Designing a minibinder against an ASCH domain-containing protein

The target, an ASCH domain-containing protein: MGTADLCLTPAEEKSILSGKRHIYKSVPCARAWDTFLVDGKRFEIIDVSERSLYTIANKYYPIEGCQSPHDFIRDWRAGHSGDWSPEQAVYVHWFRETGEPGNGSA

The starting design, a 63-residue minibinder: NDEEDYNDIRDFIAQHAYDLTPEKYRKFLRKVKKKMRKLSRKNRRKMRRFLFRVLRSLGLLKV

The two are predicted to dock like this:
């Protein structure tokens, strides 16, 4: 249990502040129960999952707001120089905002 | 297969943990227990350990 440095991009920080509770990284950047800050809000890692891009595209495209695996793949390639490798591992970091499920302290 | 099912359930728990409330707790556990039925005995035990750790973190485990 410690503090994680996820090296979040501004886009990732914006998505988290808008309600997204997972991010993808090319390497594991945290362990479960590590914490990190975004805009002064504290988050806690629930799990870090190594998954293939094949799995992400075919099972988790709805979480990304995509209508189909094809849409996810197109968007991924647009953000990664046209690259697509279904066997590529990515590390899904799942998290929650701490201390606020029903009553927070300032 | 058993490992794929384990990973699917683990992700389901992690994905839904952020907005669990006491009101949603029973329905969530029912869904998880139902999904766990298809796991091997070994992986069901591992899943129970993971689930308890998540619930403890959320303050939903009372001891």
């Amino acid at each position: 249990m410690g503090t994680a440095d996820l090296c979040l991009t501004p886009a990732e920080e914006k998505s988290i502040l808008s309600g997204k509770r997972h991010i993808y990284k090319s390497v594991p950047c945290a362990r479960a129960w590590d914490t990190f800050l975004v805009d002064g809000k504290r988050f806690e890692i629930i799990d870090v999952s190594e998954r293939s891009l094949y799995t992400i595209a075919n099972k988790y495209y709805p979480i990304e707001g995509c209508q189909s695996p094809h849409d996810f793949i197109r968007d991924w390639r647009a953000g990664h120089s046209g690259d697509w490798s279904p066997e590529q591992a990515v590390y899904v970091h799942w998290f929650r905002e701490t201390g606020e499920p029903g009553n927070g302290s300032a | 297969n058993d490992e794929e099912d384990y990973n699917d359930i683990r992700d389901f728990i992690a994905q839904h943990a952020y907005d669990l409330t006491p009101e949603k707790y029973r329905k969530f556990l029912r869904k998880v227990k139902k999904k766990m039925r298809k796991l091997s005995r070994k992986n069901r035990r591992k899943m129970r350990r993971f689930l308890f750790r998540v619930l403890r973190s959320l303050g939903l485990l009372k001891v």

The site on the target combined strand residues (Trp33, Glu44 to Arg51, and Trp94 to Arg96), a helical stretch bearing Lys59, Tyr60 and Ile63, and Arg21 in a loop. The binder met it with its first and third helices and with Tyr18, in the loop after the first helix. All structures and effects described here were computed and judged at the interface, not measured.

The first step put asparagine in place of the binder's Asp8, phenylalanine in place of Leu20 and alanine in place of Leu58. Predicted binding was reduced. The salt bridge from position 8 to the target's Lys59 became a neutral hydrogen bond, and Ala58 hardly reached the target's Arg96, against which the leucine had rested. Either loss could have mattered, whereas position 20 made no lasting contact before or after. The starting design was kept.

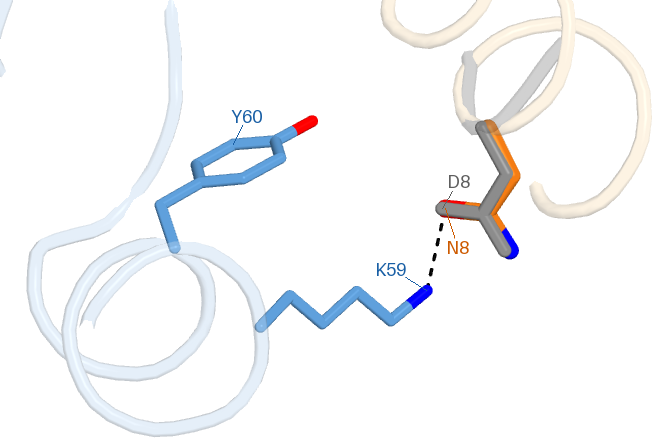
Asparagine in place of Asp8 near the target's Lys59 and Tyr60, with the old side chain gray, the new one orange and target residues blue. Dashes in these pictures mark polar contacts in a single prediction; the text follows the consensus of the predictions, so the two can differ.

Tyrosine in place of the binder's Phe50 was predicted to diminish binding greatly, and was dropped. The phenylalanine had lain against the target's Asp47. The variant could not be placed reliably, so the contacts do not explain why an added hydroxyl cost so much.

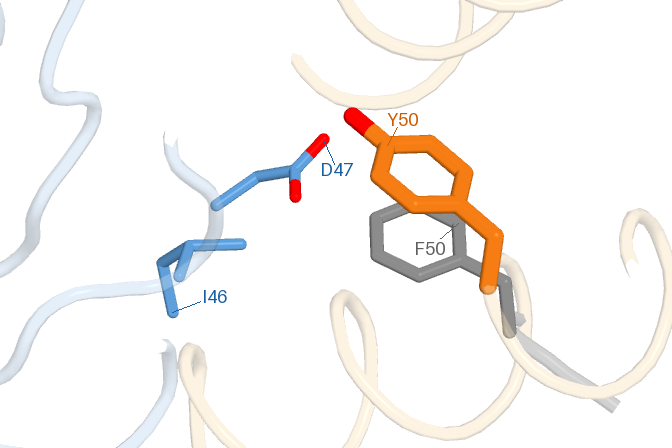
Tyrosine in place of Phe50, laid onto the earlier pose beside the target's Ile46 and Asp47.

Next the binder received glutamine in place of Asn7, isoleucine in place of Ala14 and glutamine in place of Tyr18. Predicted binding fell sharply, and the swaps were discarded. The original residues had touched the target at Arg51, at Trp94, and at Arg21 and Arg96, respectively. Losing the broad tyrosine ring is one plausible cause, but the binding mode was uncertain and no swap can be singled out.

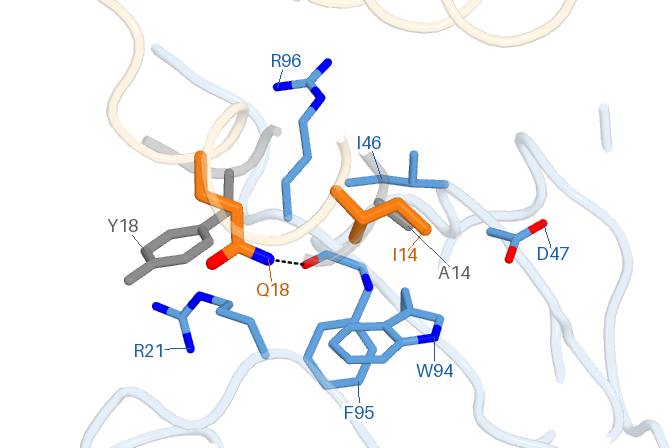
Glutamine in place of Tyr18 and isoleucine in place of Ala14, with the target's Arg21, Ile46, Trp94 and Arg96.

Valine in place of the binder's Glu4, alanine in place of Arg10 and glutamate in place of Asp11 were predicted to destabilize the complex severely, and none was retained. Glu4 and Arg10 had formed salt bridges with the target's Lys59 and Asp47, which valine and alanine cannot do. Glutamate preserved the charge at position 11 but lengthened the side chain. No dependable arrangement emerged to separate these effects.

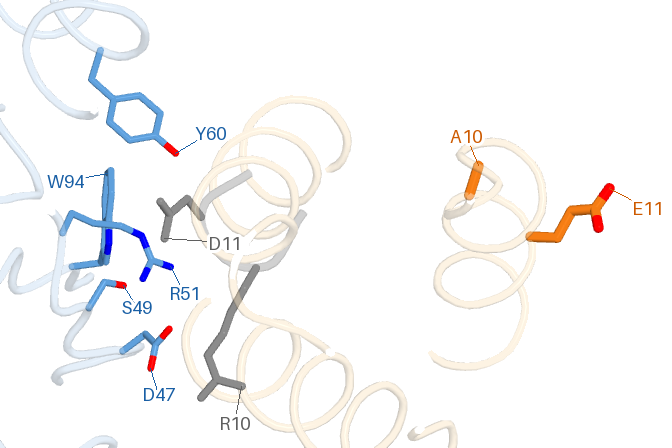
Glutamate in place of Asp11 and alanine in place of Arg10, laid onto the earlier pose near the target's Asp47, Ser49, Arg51 and Tyr60.

With phenylalanine alone in place of the binder's Leu58, predicted binding was reduced. The ring reached the target's Ile46 as well as Arg96, but the binder's Val54 came away from the target's Trp33 and Ile46, and its Ser57 lost a hydrogen bond to the target's Glu44. With these neighbors, the extra bulk seemed to cost more than it gained, and leucine stayed.

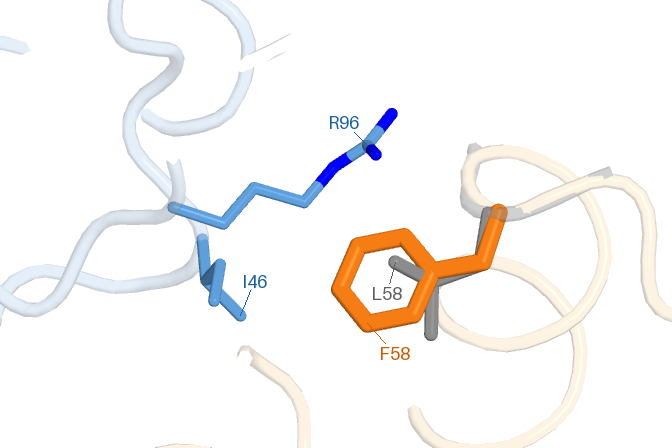
Phenylalanine in place of Leu58, with the target's Ile46 and Arg96.

Leucine in place of the binder's Asp11 was predicted to diminish binding drastically, leaving the starting design still ahead. The aspartate had formed a salt bridge with the target's Arg51 and hydrogen bonds with its Ser49 and Tyr60. Leucine is similar in shape but can make none of these. Although the variant's placement was unreliable, the result suggests that these polar bonds outweighed any repulsion from the target's nearby Asp47.

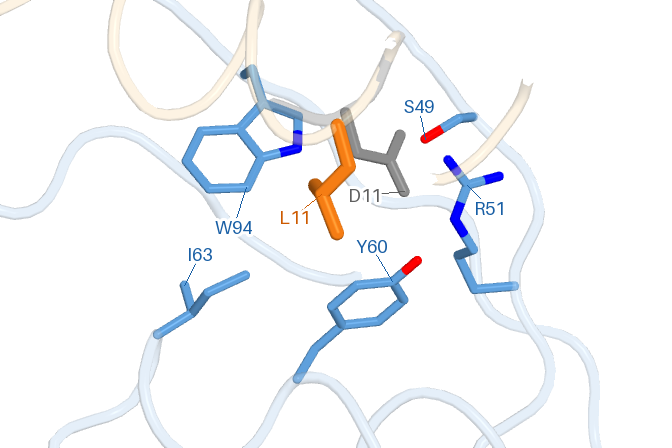
Leucine in place of Asp11, with the target's Ser49, Arg51, Tyr60 and Trp94.

The following step, arginine in place of the binder's Ser57, was predicted to boost binding greatly. Serine had hydrogen-bonded to the target's Glu44 and Arg96. Arginine kept the contact with the target's Trp33 and formed a salt bridge with Glu44. That pairing apparently more than paid for a positive charge near Arg96 and for the binder's Arg53 and Val54 drawing away from Trp33. This became the best design so far.

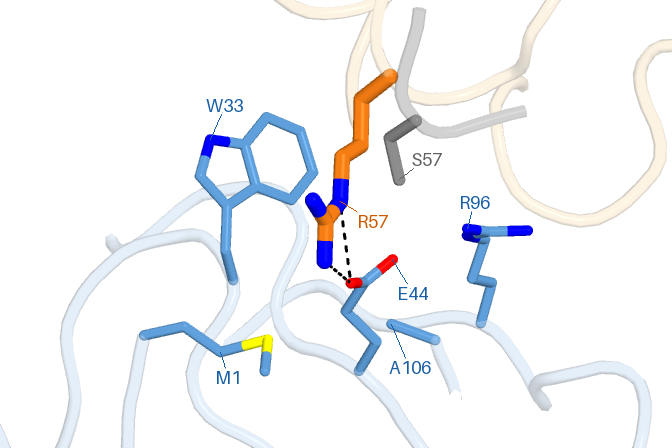
Arginine in place of Ser57, with the target's Trp33, Glu44 and Arg96.

On that background came asparagine in place of the binder's Arg10, tyrosine in place of Asp11 and phenylalanine in place of Val54. Predicted binding was much reduced, and the set was dropped. It removed the charges that paired with the target's Asp47 and Arg51 and enlarged a residue already touching its Ile46. The model settled on no clear arrangement, so the individual costs are unknown.

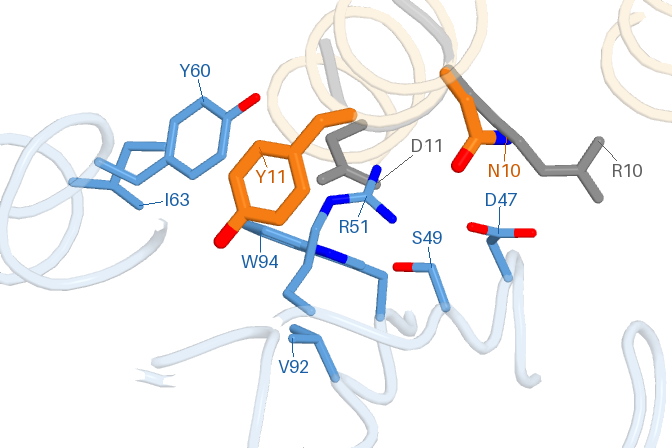
Tyrosine in place of Asp11 and asparagine in place of Arg10, with the target's Asp47, Arg51, Tyr60 and Trp94.

Lysine in place of the binder's Asp11, serine in place of Ala14 and valine in place of Phe50 were predicted to destabilize the complex greatly, and were not kept. No trustworthy structure resulted. Lysine would bring a positive charge toward the target's Arg51, a likely liability, though the other swaps also altered residues touching the target's Trp94 and Asp47.

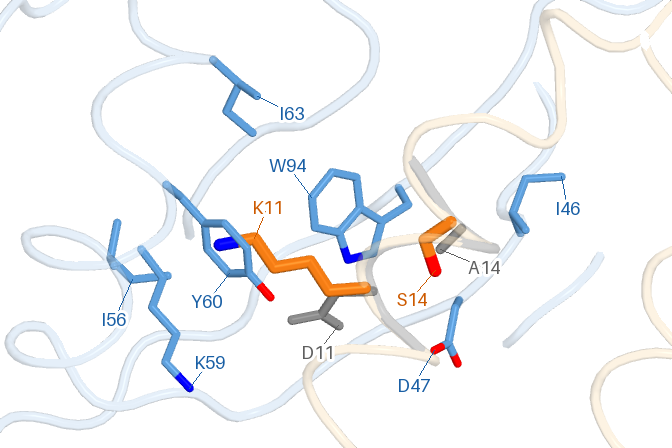
Lysine in place of Asp11 and serine in place of Ala14, laid onto the earlier pose near the target's Asp47, Lys59, Tyr60 and Trp94.

The binder then took tyrosine in place of Arg10, leucine in place of Ala14 and phenylalanine in place of Leu58. Predicted binding dropped steeply. Tyr10 traded the salt bridge with the target's Asp47 for a hydrogen bond and lay along its Ser49 and Arg51, while Leu14 and Phe58 both reached its Ile46. However, the binder's Asn7 and Asp11 lost hydrogen bonds to the target's Arg51 and Ser49. The added bulk may have unsettled the first helix, and the best design so far was unchanged.

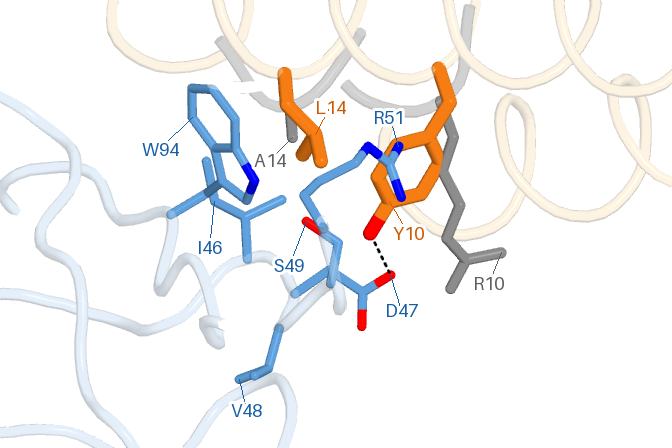
Tyrosine in place of Arg10 and leucine in place of Ala14, with the target's Ile46, Asp47, Ser49, Arg51 and Trp94.

Methionine in place of the binder's Ala14, tyrosine in place of Arg53 and phenylalanine in place of Leu58 were predicted to stabilize the complex. Arg53 had only grazed the target's Trp33, whereas Tyr53 rested on Trp33 and Ile46 and hydrogen-bonded to the Ile46 backbone. Met14 and Phe58 also met Ile46, giving this hydrophobic side chain nonpolar partners. The binder moved on the target, its Tyr18 gaining a hydrogen bond to the target's Arg21 backbone and its Asp11 losing the one to the target's Ser49. Since Phe58 alone had been unfavorable earlier, the gain is best assigned to the combination, which was carried forward whole.

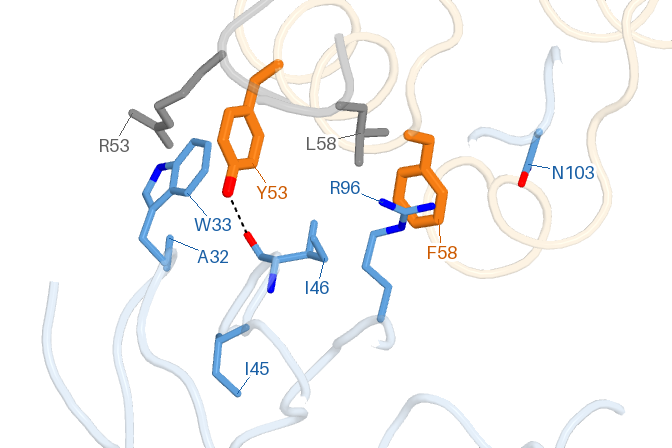
Phenylalanine in place of Leu58 and tyrosine in place of Arg53, with the target's Trp33, Ile45, Ile46 and Arg96.

With asparagine in place of the binder's Asp11, asparagine in place of Ala17 and histidine in place of Leu20, predicted binding was greatly reduced. Asn11 offered the target's Arg51 only a hydrogen bond instead of a salt bridge, and no longer hydrogen-bonded to its Tyr60. Positions 17 and 20 lost backbone hydrogen bonds to the target's Asn103, with His20 turning to its Gly102, and the binder's Tyr18 left the target's Arg21 and Trp94. Both the missing charge and the disturbed loop may have contributed. The swaps were discarded.

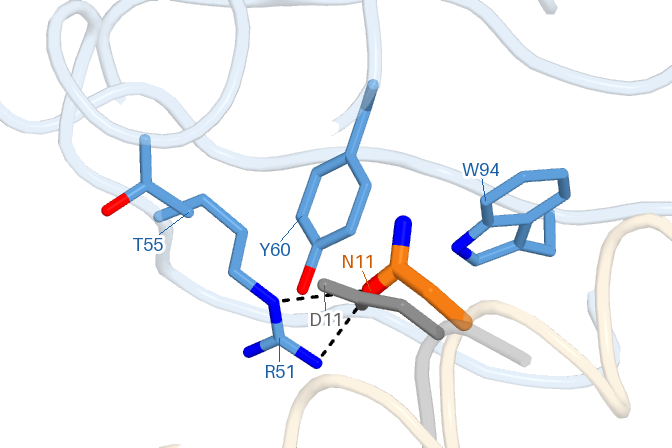
Asparagine in place of Asp11, with the target's Arg51, Thr55, Tyr60 and Trp94.

Another step put aspartate in place of the binder's Asn7, tyrosine in place of Arg10 and phenylalanine in place of Gln15. Predicted binding was improved. Asp7 formed a salt bridge with the target's Arg51, while Tyr10 removed a positive charge near that arginine and hydrogen-bonded to the target's Asp47. Phe15 added the target's Tyr60 to the glutamine's contacts with Ile63 and Trp94, a patch well suited to an aromatic ring. The binder's Asp11 also gained a salt bridge to the target's Lys59. Better charge matching and packing probably both helped, and this became the best design so far.

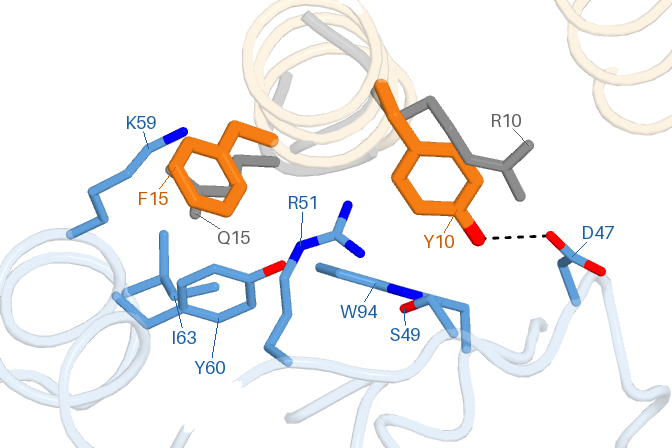
Phenylalanine in place of Gln15 and tyrosine in place of Arg10, with the target's Asp47, Ser49, Tyr60, Ile63 and Trp94.

Valine in place of the binder's Ala17, proline in place of Arg41 and arginine in place of Phe52 left predicted binding essentially unchanged. Ala17 had only brushed the target's Asn103, and none of the new residues held a contact with the target, which fits the neutral result. They were not adopted.

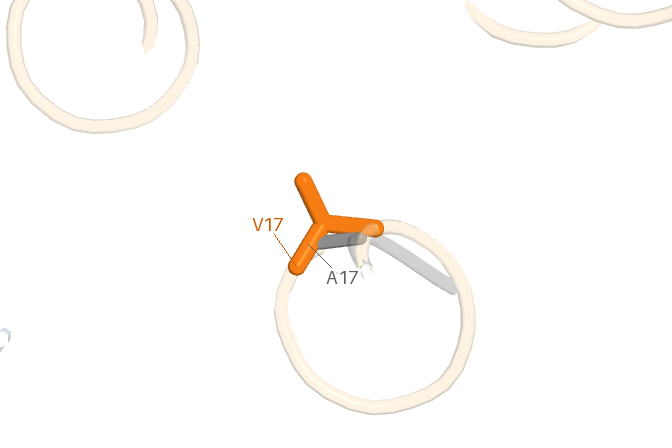
Valine in place of Ala17, with no target residue near enough to draw.

Glutamate in place of the binder's Asp7, phenylalanine in place of Asp11 and tryptophan in place of Met14 were predicted to diminish binding. Glu7 kept the salt bridge to the target's Arg51 and hydrogen-bonded to its Tyr60, and Trp14 spread over its Ile46, Asp47 and Trp94. But Phe11 gave up the salt bridges to the target's Arg51 and Lys59, and lay against its Tyr60 and Ile63, while the binder's Phe15 lost Tyr60 and Trp94. The new ring may have crowded out its neighbor, and the swaps were set aside.

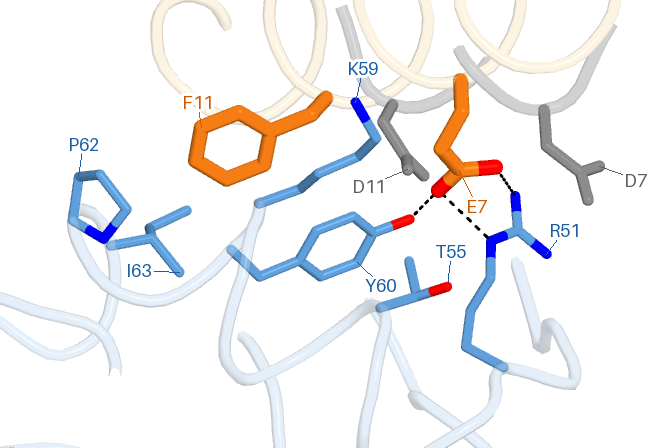
Phenylalanine in place of Asp11 and glutamate in place of Asp7, with the target's Arg51, Lys59, Tyr60 and Ile63.

When tyrosine alone went in place of the binder's Ala17, predicted binding was reduced. It gained a hydrogen bond to the backbone of the target's Phe95, but the binder's Asp11 lost its salt bridge to the target's Lys59, and its Tyr18 left the target's Trp94. Fitting in a large ring seems to have disturbed more useful contacts, so alanine remained.

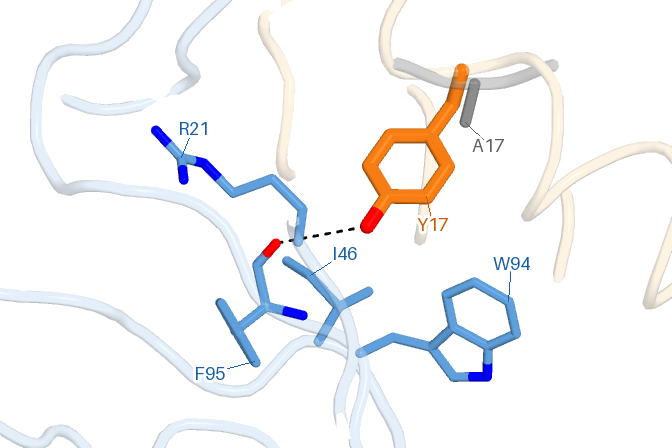
Tyrosine in place of Ala17, with the target's Arg21, Ile46, Trp94 and Phe95.

Valine in place of the binder's Tyr10, tryptophan in place of Asp11 and alanine in place of Tyr53 were predicted to destabilize the complex greatly. Trp11 touched a broad surface of the target, including Tyr60, Ile63 and Trp94, but could form no salt bridges. The hydrogen bonds from the binder's tyrosines to the target's Asp47 and Ile46 backbone disappeared, the binder changed position, and its Phe15 again lost the target's Tyr60 and Trp94. Wider contact apparently could not replace those specific interactions, and the swaps were dropped.

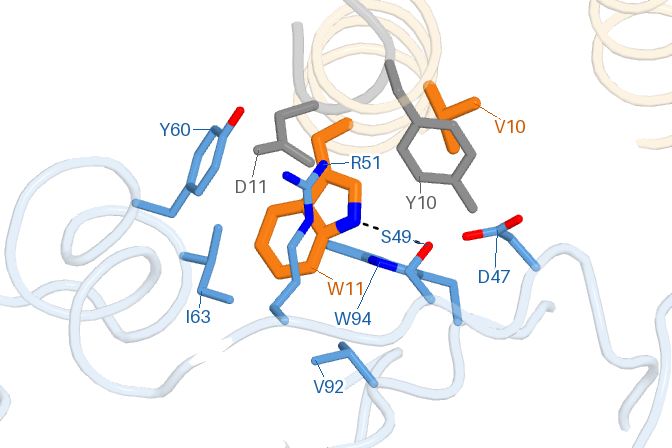
Tryptophan in place of Asp11 and valine in place of Tyr10, with the target's Asp47, Ser49, Arg51, Tyr60, Ile63 and Trp94.

The best design overall carried Asp7, Tyr10, Met14, Phe15, Tyr53, Arg57 and Phe58. Its interface was modelled with confidence, and its predicted binding was greatly improved over the start.

Its sequence: NDEEDYDDIYDFIMFHAYDLTPEKYRKFLRKVKKKMRKLSRKNRRKMRRFLFYVLRRFGLLKV

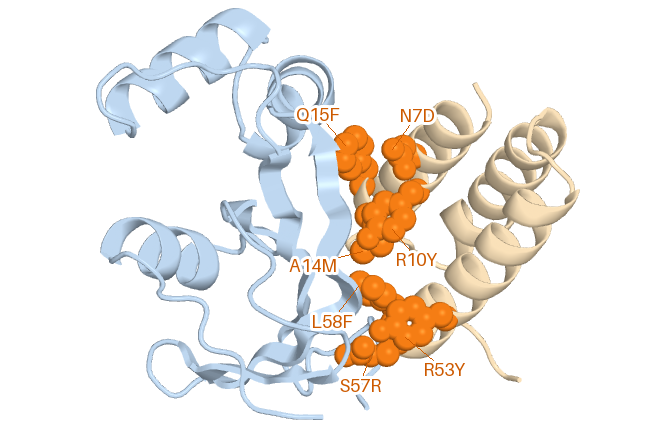
The final complex, with the target pale blue, the binder pale orange and the side chains that differ from the start as orange spheres.

Against this target, the predictions favor acidic residues at binder positions 7, 8 and 11, facing the target's Arg51 and Lys59. Aspartate at 11 has the most support: every variant that replaced it fared worse, though only leucine was tried alone. The clearest single gain was arginine at binder position 57, paired with the target's Glu44 and resting on its Trp33.

Around these charges, the predictions favor tyrosine at binder position 10 to hydrogen-bond to the target's Asp47, methionine at 14 against its Trp94, phenylalanine at 15 on its Tyr60, Ile63 and Trp94, and tyrosine at 53 with phenylalanine at 58 over its Ile46. These arrived in groups, and Tyr10 and Phe58 also appeared in poorer variants, so their value may depend on their neighbors. The binder's Tyr18, by the target's Arg21 and Trp94, and its Phe50, by the target's Asp47, appear worth keeping. The predictions argue against tyrosine at binder positions 17 and 50, phenylalanine at 58 without accompanying changes, and trading the charge at 11 for a larger contact surface.